Student: The target is UPF0225 protein plu2503, from Photorhabdus laumondii subsp. laumondii.

Target sequence: MTELCPCGSGIDFADCCSPYLQNIKFAQTAESLMRSRYSAYVKHNADYLITSWHPDCQAEKWRLDIEQSFIVTQWLGLNVITTEKGENDNEAYVEFSACFLDQKSQDKQLIHERSRFLRIDQHWYYIDGVKPIDGIKPQIGRNSPCPCGSGKKYKKCCG

Starting minibinder, 65 residues: QTLSAILIYVIFSGRKLTDAERRRAKALVREWIARLGDSDEAARLIRREYGNLLYELFLKVRAEQ

The two are predicted to dock like this:
Amino acid sequence: MTELCPCGSGIDFADCCSPYLQNIKFAQTAESLMRSRYSAYVKHNADYLITSWHPDCQAEKWRLDIEQSFIVTQWLGLNVITTEKGENDNEAYVEFSACFLDQKSQDKQLIHERSRFLRIDQHWYYIDGVKPIDGIKPQIGRNSPCPCGSGKKYKKCCG
Amino acid sequence: QTLSAILIYVIFSGRKLTDAERRRAKALVREWIARLGDSDEAARLIRREYGNLLYELFLKVRAEQ
Repeated sequence: MTELCPCGSGIDFADCCSPYLQNIKFAQTAESLMRSRYSAYVKHNADYLITSWHPDCQAEKWRLDIEQSFIVTQWLGLNVITTEKGENDNEAYVEFSACFLDQKSQDKQLIHERSRFLRIDQHWYYIDGVKPIDGIKPQIGRNSPCPCGSGKKYKKCCG
Repeated sequence: QTLSAILIYVIFSGRKLTDAERRRAKALVREWIARLGDSDEAARLIRREYGNLLYELFLKVRAEQ
């Protein structure tokens, strides 16, 4: 039985993010790395998250935190909004929104971030998100399609 | 906002907490302590449920009180 990739590409998981999570293929763009890392959160693949983080981030020290994040979330969707080249071909940014259900509170939460990526020796790595300005929230129109990919309006789904 | 949401936001975004986010997280930790105490057992529980980031914040809040 085939399933659509959780990253929201509209492609079957086996043909989208699964080869990256299995280390059969390596992401060739920052967007594909972002999508694969989201899928890794959905699939509870801490090893992929740690190895795809830039080495200077020393993500292994966060393994317990990463694993606990899997327990307390149910991811609802990812929407890649835009990608941007950095100062050169080896730096890129991906702007996205992602929605999750907080398992403890049962509240839905929306993340809107601009993530930074670097390519080193032909491999893309995740660095960090751009800090939001305090008090400013990403805008999703109430009647806009929900970023979770449900097909419902935002106000009737994750809003 | 909950401790779960703080954990997810920090881990998923891969960034340090802003001052505002840190103050909010400390307030949530104080609420957790008010409910469950500040003992070593409570410290082990928050670490088990929320990981090392929030465990370190628990220790900092406990030391400030």

Where does the binder sit?

Tutor: Its first helix lies where target helices and strands meet, against a hydrophobic pocket that includes Tyr41, Trp75 and Phe96, with polar residues such as Asp65 and Glu113 nearby. Every structure and outcome we discuss is computed rather than measured. Each trial modifies the best design so far, the parent, and is compared with it.

Student: Does F12M+E49L tend to improve or spoil binding?

Tutor: It spoils predicted binding badly, leaving no reliable pose. In the parent, binder Phe12 nestles among the target's aromatic rings, and binder Glu49 forms a salt bridge with target Lys104. Losing either the ring or the charge could be responsible.

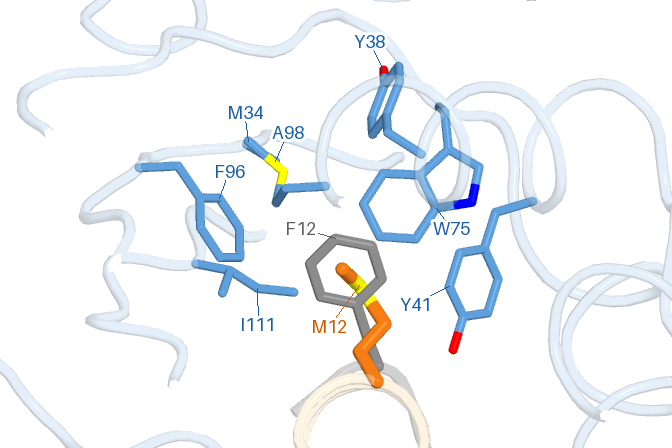
F12M, with the old side chain gray, the new one orange, and target residues including Tyr41, Trp75 and Phe96 blue. These views use one predicted model apiece and draw its polar contacts as dashes; the discussion ignores those that don't recur across predictions.

Student: Would L7K+I8H be a gain or a loss?

Tutor: A large predicted loss, with no dependable placement. The parent's Leu7 rests against target Asp65, Gln68 and Ser69, while its Ile8 reaches target Trp75 and Phe100. Burying lysine or histidine there may be costly.

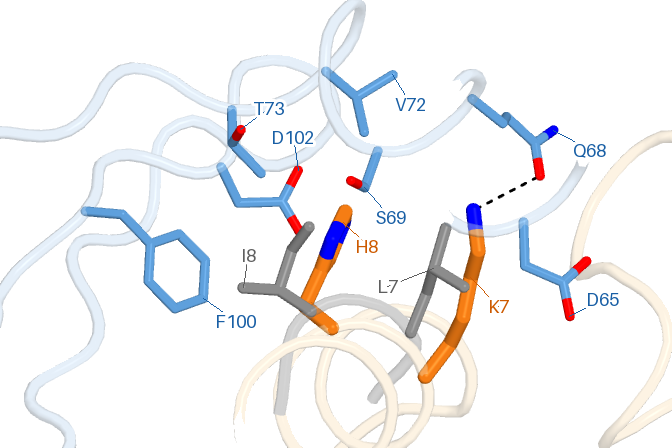
L7K+I8H, with target Asp65, Ser69, Thr73 and Phe100.

Student: Does L7W+S13R confer improved recognition?

Tutor: No, predicted recognition worsens sharply, and the pose is uncertain. In the parent, binder Ser13 lies close enough for backbone hydrogen bonding with target Tyr126 and Gly129. Both replacements are bulkier, so crowding is plausible.

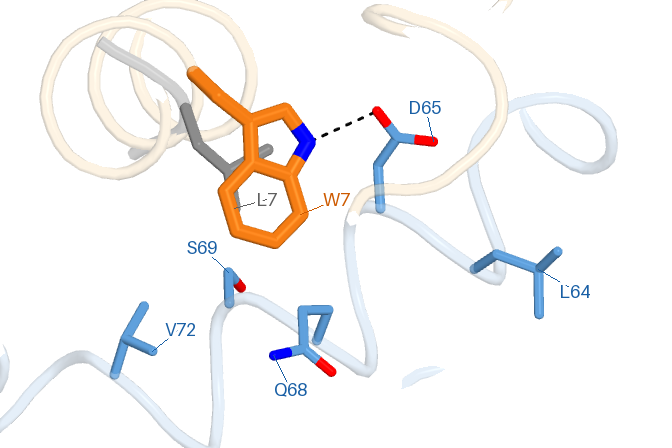
L7W, with target Asp65, Gln68 and Ser69.

Student: Could you help me understand the effect of R47W+E49N?

Tutor: Predicted recognition suffers. Binder Trp47 leans on target Leu64, which arginine only grazed. Binder Asn49 keeps the backbone hydrogen bond to target Gln68 but lacks the salt bridge to Lys104. Contacts along the binder's first helix also shift, so the cause is unclear.

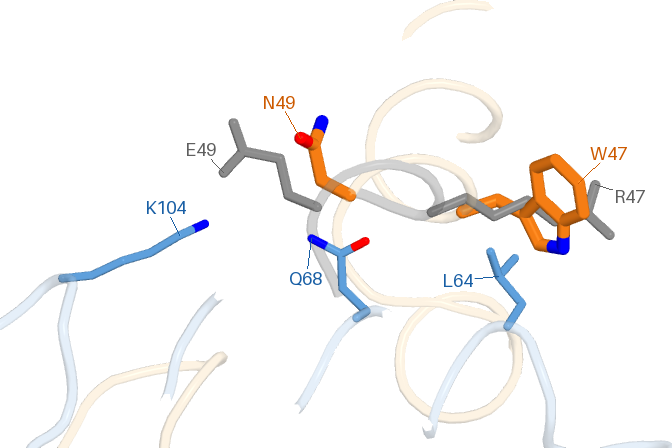
R47W+E49N, with target Leu64, Gln68 and Lys104.

Student: True or false: G51I would cost some binding.

Tutor: True, much of the predicted binding is lost, and no convincing pose remains. Binder Gly51 occupies a loop skimming target Leu64, Asp65 and Gln68. A branched side chain may crowd that surface or resist a turn that glycine allows.

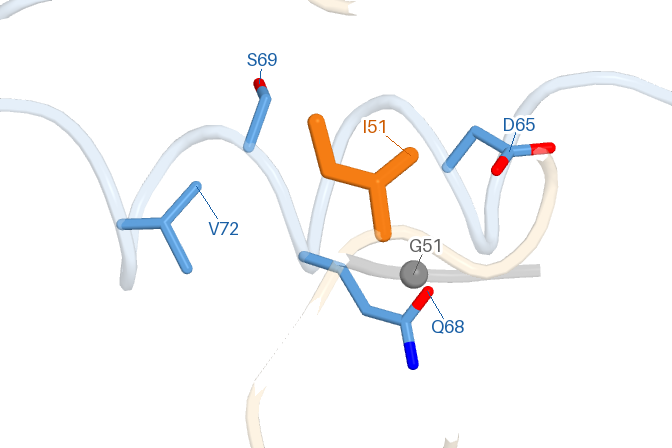
G51I, with the old binder laid onto the new pose, beside target Asp65, Gln68, Ser69 and Val72.

Student: How would S4G+L53I change engagement with the target?

Tutor: It leaves modelled engagement about the same, so the parent stays. Binder Gly4 gives up most of serine's contact with target Val72. Binder Ile53 keeps the backbone hydrogen bond to target Asp65 and adds packing there. Gains and losses may cancel.

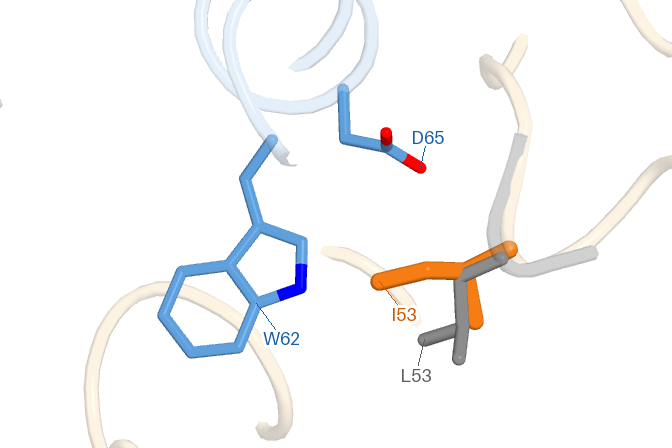
L53I, with target Trp62 and Asp65.

Student: Does L7T+Y50Q tend to help or spoil binding?

Tutor: It tends to spoil it in the predictions. The shorter binder Thr7 loses leucine's hold on target Asp65, Gln68 and Ser69, and binder Gln50 only brushes target Lys104, where tyrosine rested. Thinner packing at either position could explain it.

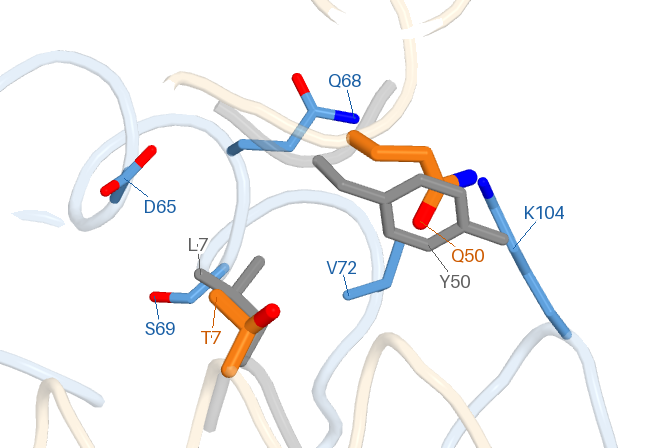
L7T+Y50Q, with target Asp65, Gln68, Ser69 and Lys104.

Student: Is E21M+E49Y a gain or a loss?

Tutor: A heavy computed loss, without a trustworthy pose. The parent's Glu21 has no lasting target contact, whereas its Glu49 engages target Gln68 and Lys104. That makes the tyrosine the likelier cause, though the pair doesn't isolate it.

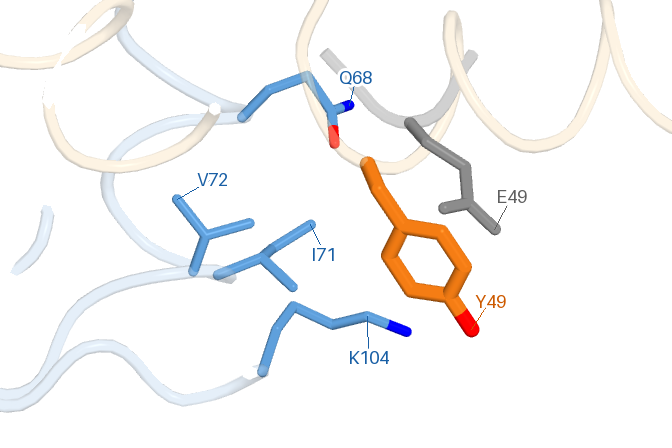
E49Y, with target Gln68, Val72 and Lys104.

Student: Does A5Y+F12Y improve recognition?

Tutor: No, modelled recognition worsens. Binder Tyr5 keeps alanine's contact with target Gln109 and adds Phe100. Binder Tyr12 gains a backbone hydrogen bond to target Tyr126 but loses Met34, Tyr38, Ala98 and Ile111. Its hydroxyl may suit this greasy pocket poorly.

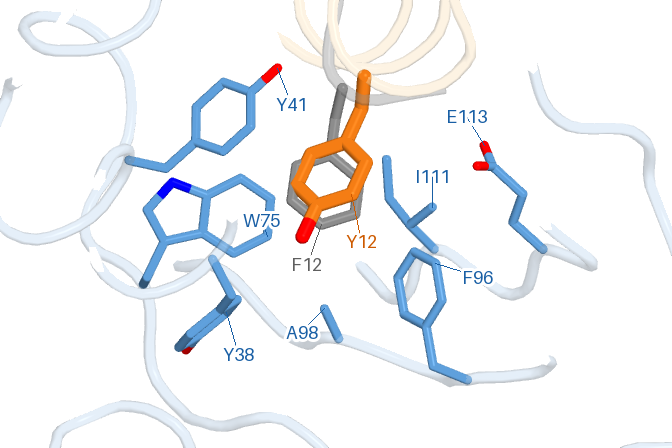
F12Y, with target Tyr38, Tyr41, Trp75 and Phe96.

Student: What effect does I8T have on recognition?

Tutor: Predicted recognition improves, and this becomes the parent. Binder Thr8 gives up target Ser69 and Val72, stays against Thr73, Trp75 and Phe100, and adds a hydrogen bond to Thr73. Threonine is branched like isoleucine, so it plausibly preserves the fit while supplying a polar partner. Binder Ser13 also gains a hydrogen bond to target Glu113.

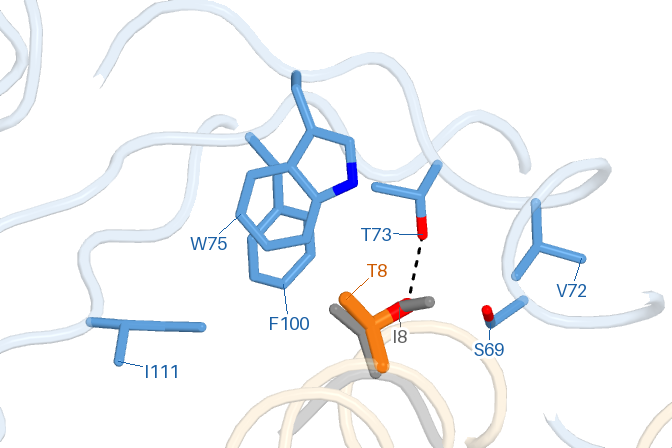
I8T, with target Thr73, Trp75 and Phe100.

Student: True or false: S4G+L53I would cost this parent some binding.

Tutor: False; it gains predicted binding, and both changes carry forward. Binder Gly4 sheds serine's packing against target Val72 and Lys104, while binder Ile53 meets target Trp62 and Asp65 as leucine did. These contacts don't explain the gain. The same pair was neutral before I8T, so its value evidently depends on the surrounding sequence.

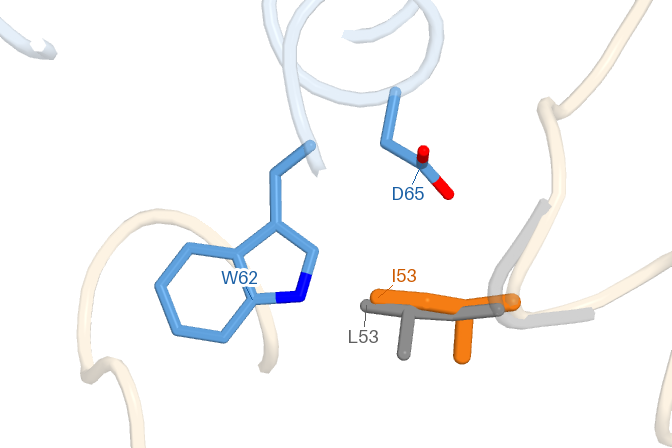
L53I, with target Trp62 and Asp65.

Student: How would I11M alter engagement?

Tutor: It weakens computed engagement. Binder Met11 reaches target Ser69 but no longer lies against Tyr41, although the backbone hydrogen bond there persists. Binder Ile53 also loses target Trp62. Compact, branched isoleucine seems to fill this space better than a flexible chain.

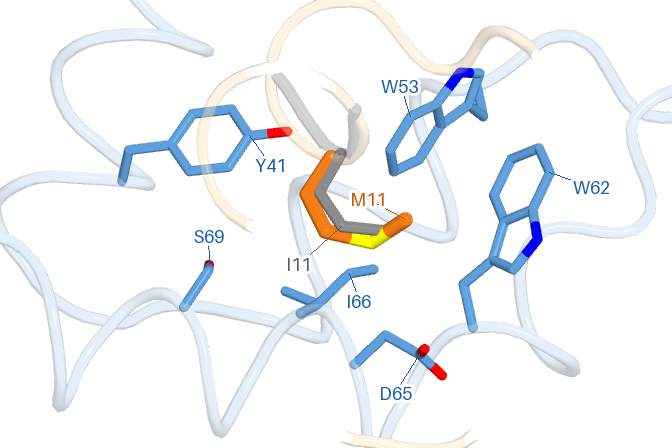
I11M, with target Tyr41, Trp62, Ile66 and Ser69.

Student: Would Q1H+F12G tend to improve or spoil binding?

Tutor: It is predicted to spoil it severely, with no settled pose. The parent's Gln1 has no regular target partner, but its Phe12 fills the hydrophobic pocket. Glycine would leave that empty, which is probably the greater harm.

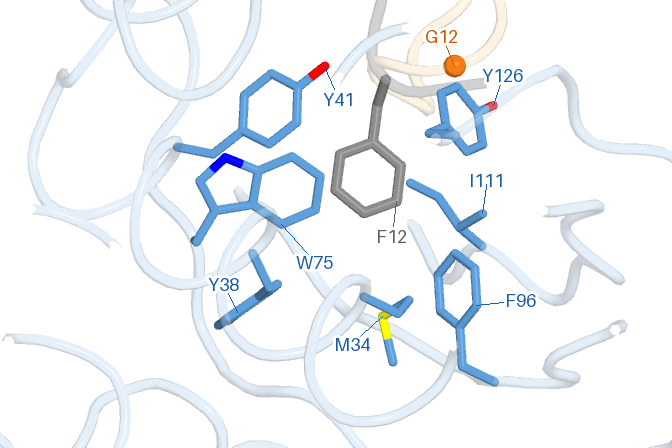
F12G, with target Met34, Tyr38, Tyr41, Trp75 and Phe96.

Student: Would T8Y+G14I bring a gain or a loss?

Tutor: A large predicted loss, and the binder cannot be placed reliably. Tyrosine may be too big where binder Thr8 bonds to target Thr73. Isoleucine could also distort the loop where binder Gly14 passes target Trp53 and Tyr126.

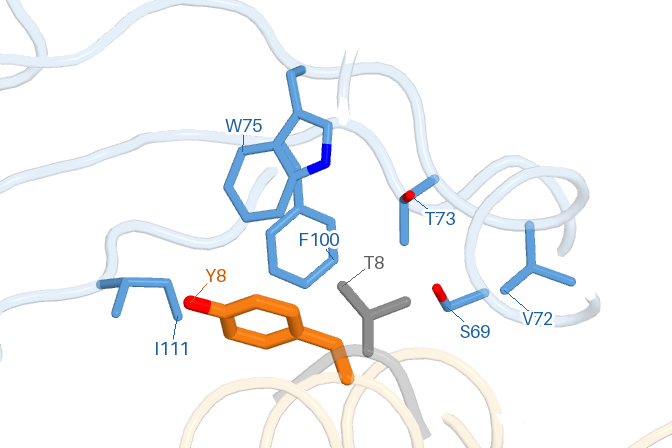
T8Y, with target Thr73, Trp75 and Phe100.

Student: Does Y9H+E41K confer better recognition?

Tutor: Yes, predicted recognition improves, giving a new parent. Binder His9 retains tyrosine's contact with target Ile111, adds Phe100 and hydrogen-bonds to Gln109. Binder Gln1 also bonds to target Gln109. The smaller ring may fit better, but binder Lys41, despite having no steady target contact, could contribute through charge.

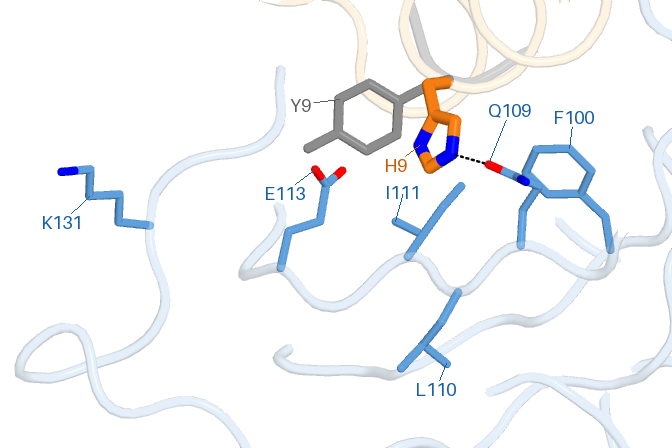
Y9H, with target Phe100, Gln109 and Ile111.

Student: I wonder how W32E affects recognition.

Tutor: Modelled recognition looks essentially the same, and the parent stays. Neither residue at this position in the binder's second helix engages the target, which may explain the tolerance despite some contact shifts elsewhere.

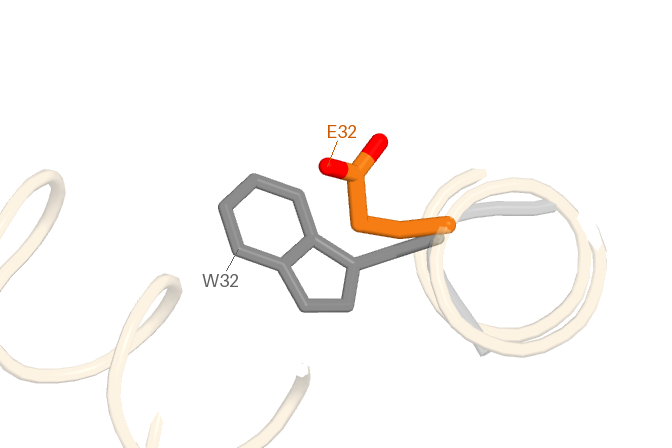
W32E, with no target residue close enough to draw.

Student: True or false: L57V would cost some binding.

Tutor: False; predicted binding is roughly retained, though the change isn't kept. Neither leucine nor valine here in the binder's fourth helix holds a target contact, and the swap preserves hydrophobic character.

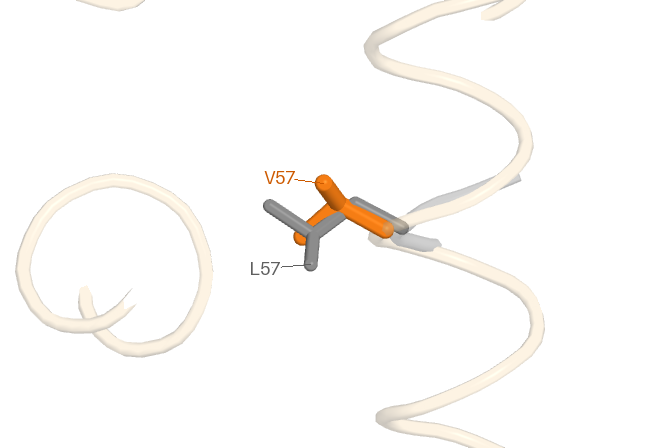
L57V, with no target residue near enough to show.

Student: How would H9Y+S13T change engagement?

Tutor: It weakens expected engagement. Binder Tyr9 hydrogen-bonds to target Glu113 but loses Gln109 and Phe100. Binder Thr13 keeps its backbone bonds, yet touches target Glu113 without serine's hydrogen bond. Binder Phe12 also loses its backbone bond to target Tyr126. Either change could be disturbing this polar network.

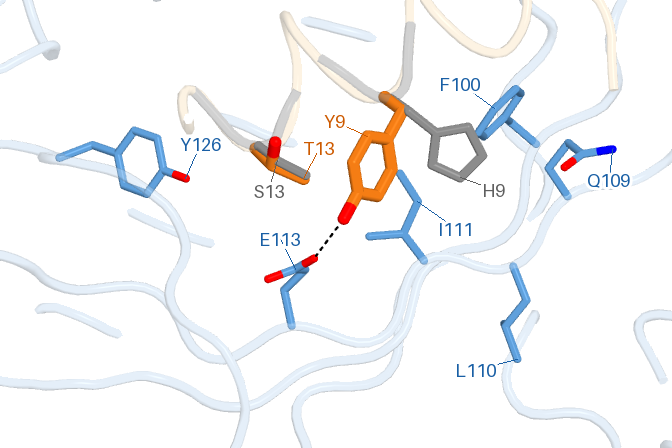
H9Y+S13T, with target Phe100, Gln109, Glu113 and Tyr126.

Student: Which design comes out best overall?

Tutor: The one carrying S4G+I8T+Y9H+E41K+L53I. Its predicted binding is far better than the start's, and its interface is modelled with confidence.

Final sequence: QTLGAILTHVIFSGRKLTDAERRRAKALVREWIARLGDSDKAARLIRREYGNILYELFLKVRAEQ

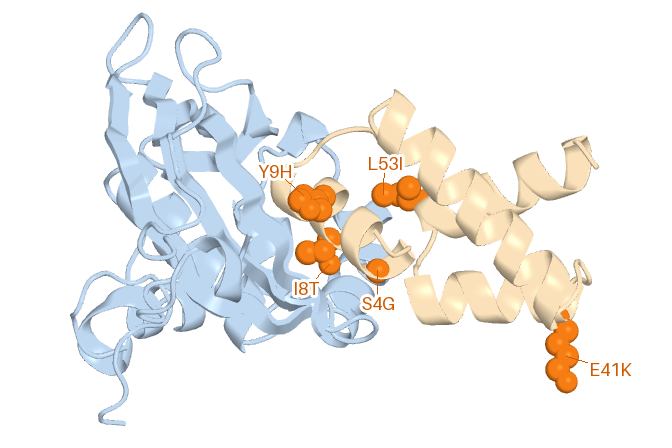
The whole final complex, with the target pale blue, the binder pale orange, and side chains that differ from the start as orange spheres.

Student: So what does this target want from a binder?

Tutor: The predictions favor a helix with hydrophobic anchors and compact polar neighbours. On the binder, that means Phe12 in the aromatic pocket, branched Ile11 against target Tyr41 and Trp62, and Leu7 along the helix bearing target Asp65. Around them, binder Thr8, His9 and Ser13 hydrogen-bond to target Thr73, Gln109 and Glu113, respectively. Further along, the predictions favor keeping binder Glu49 and Gly51, in a stretch whose backbone bonds to target Gln68 and Asp65, and pairing binder Gly4 with Ile53 once Thr8 is present.

They disfavor methionine at binder position 11 and isoleucine at 51. With less certainty, because those changes come in pairs, they also argue against replacing binder Phe12, Leu7 or Glu49, and against large side chains at binder positions 8, 13 and 14.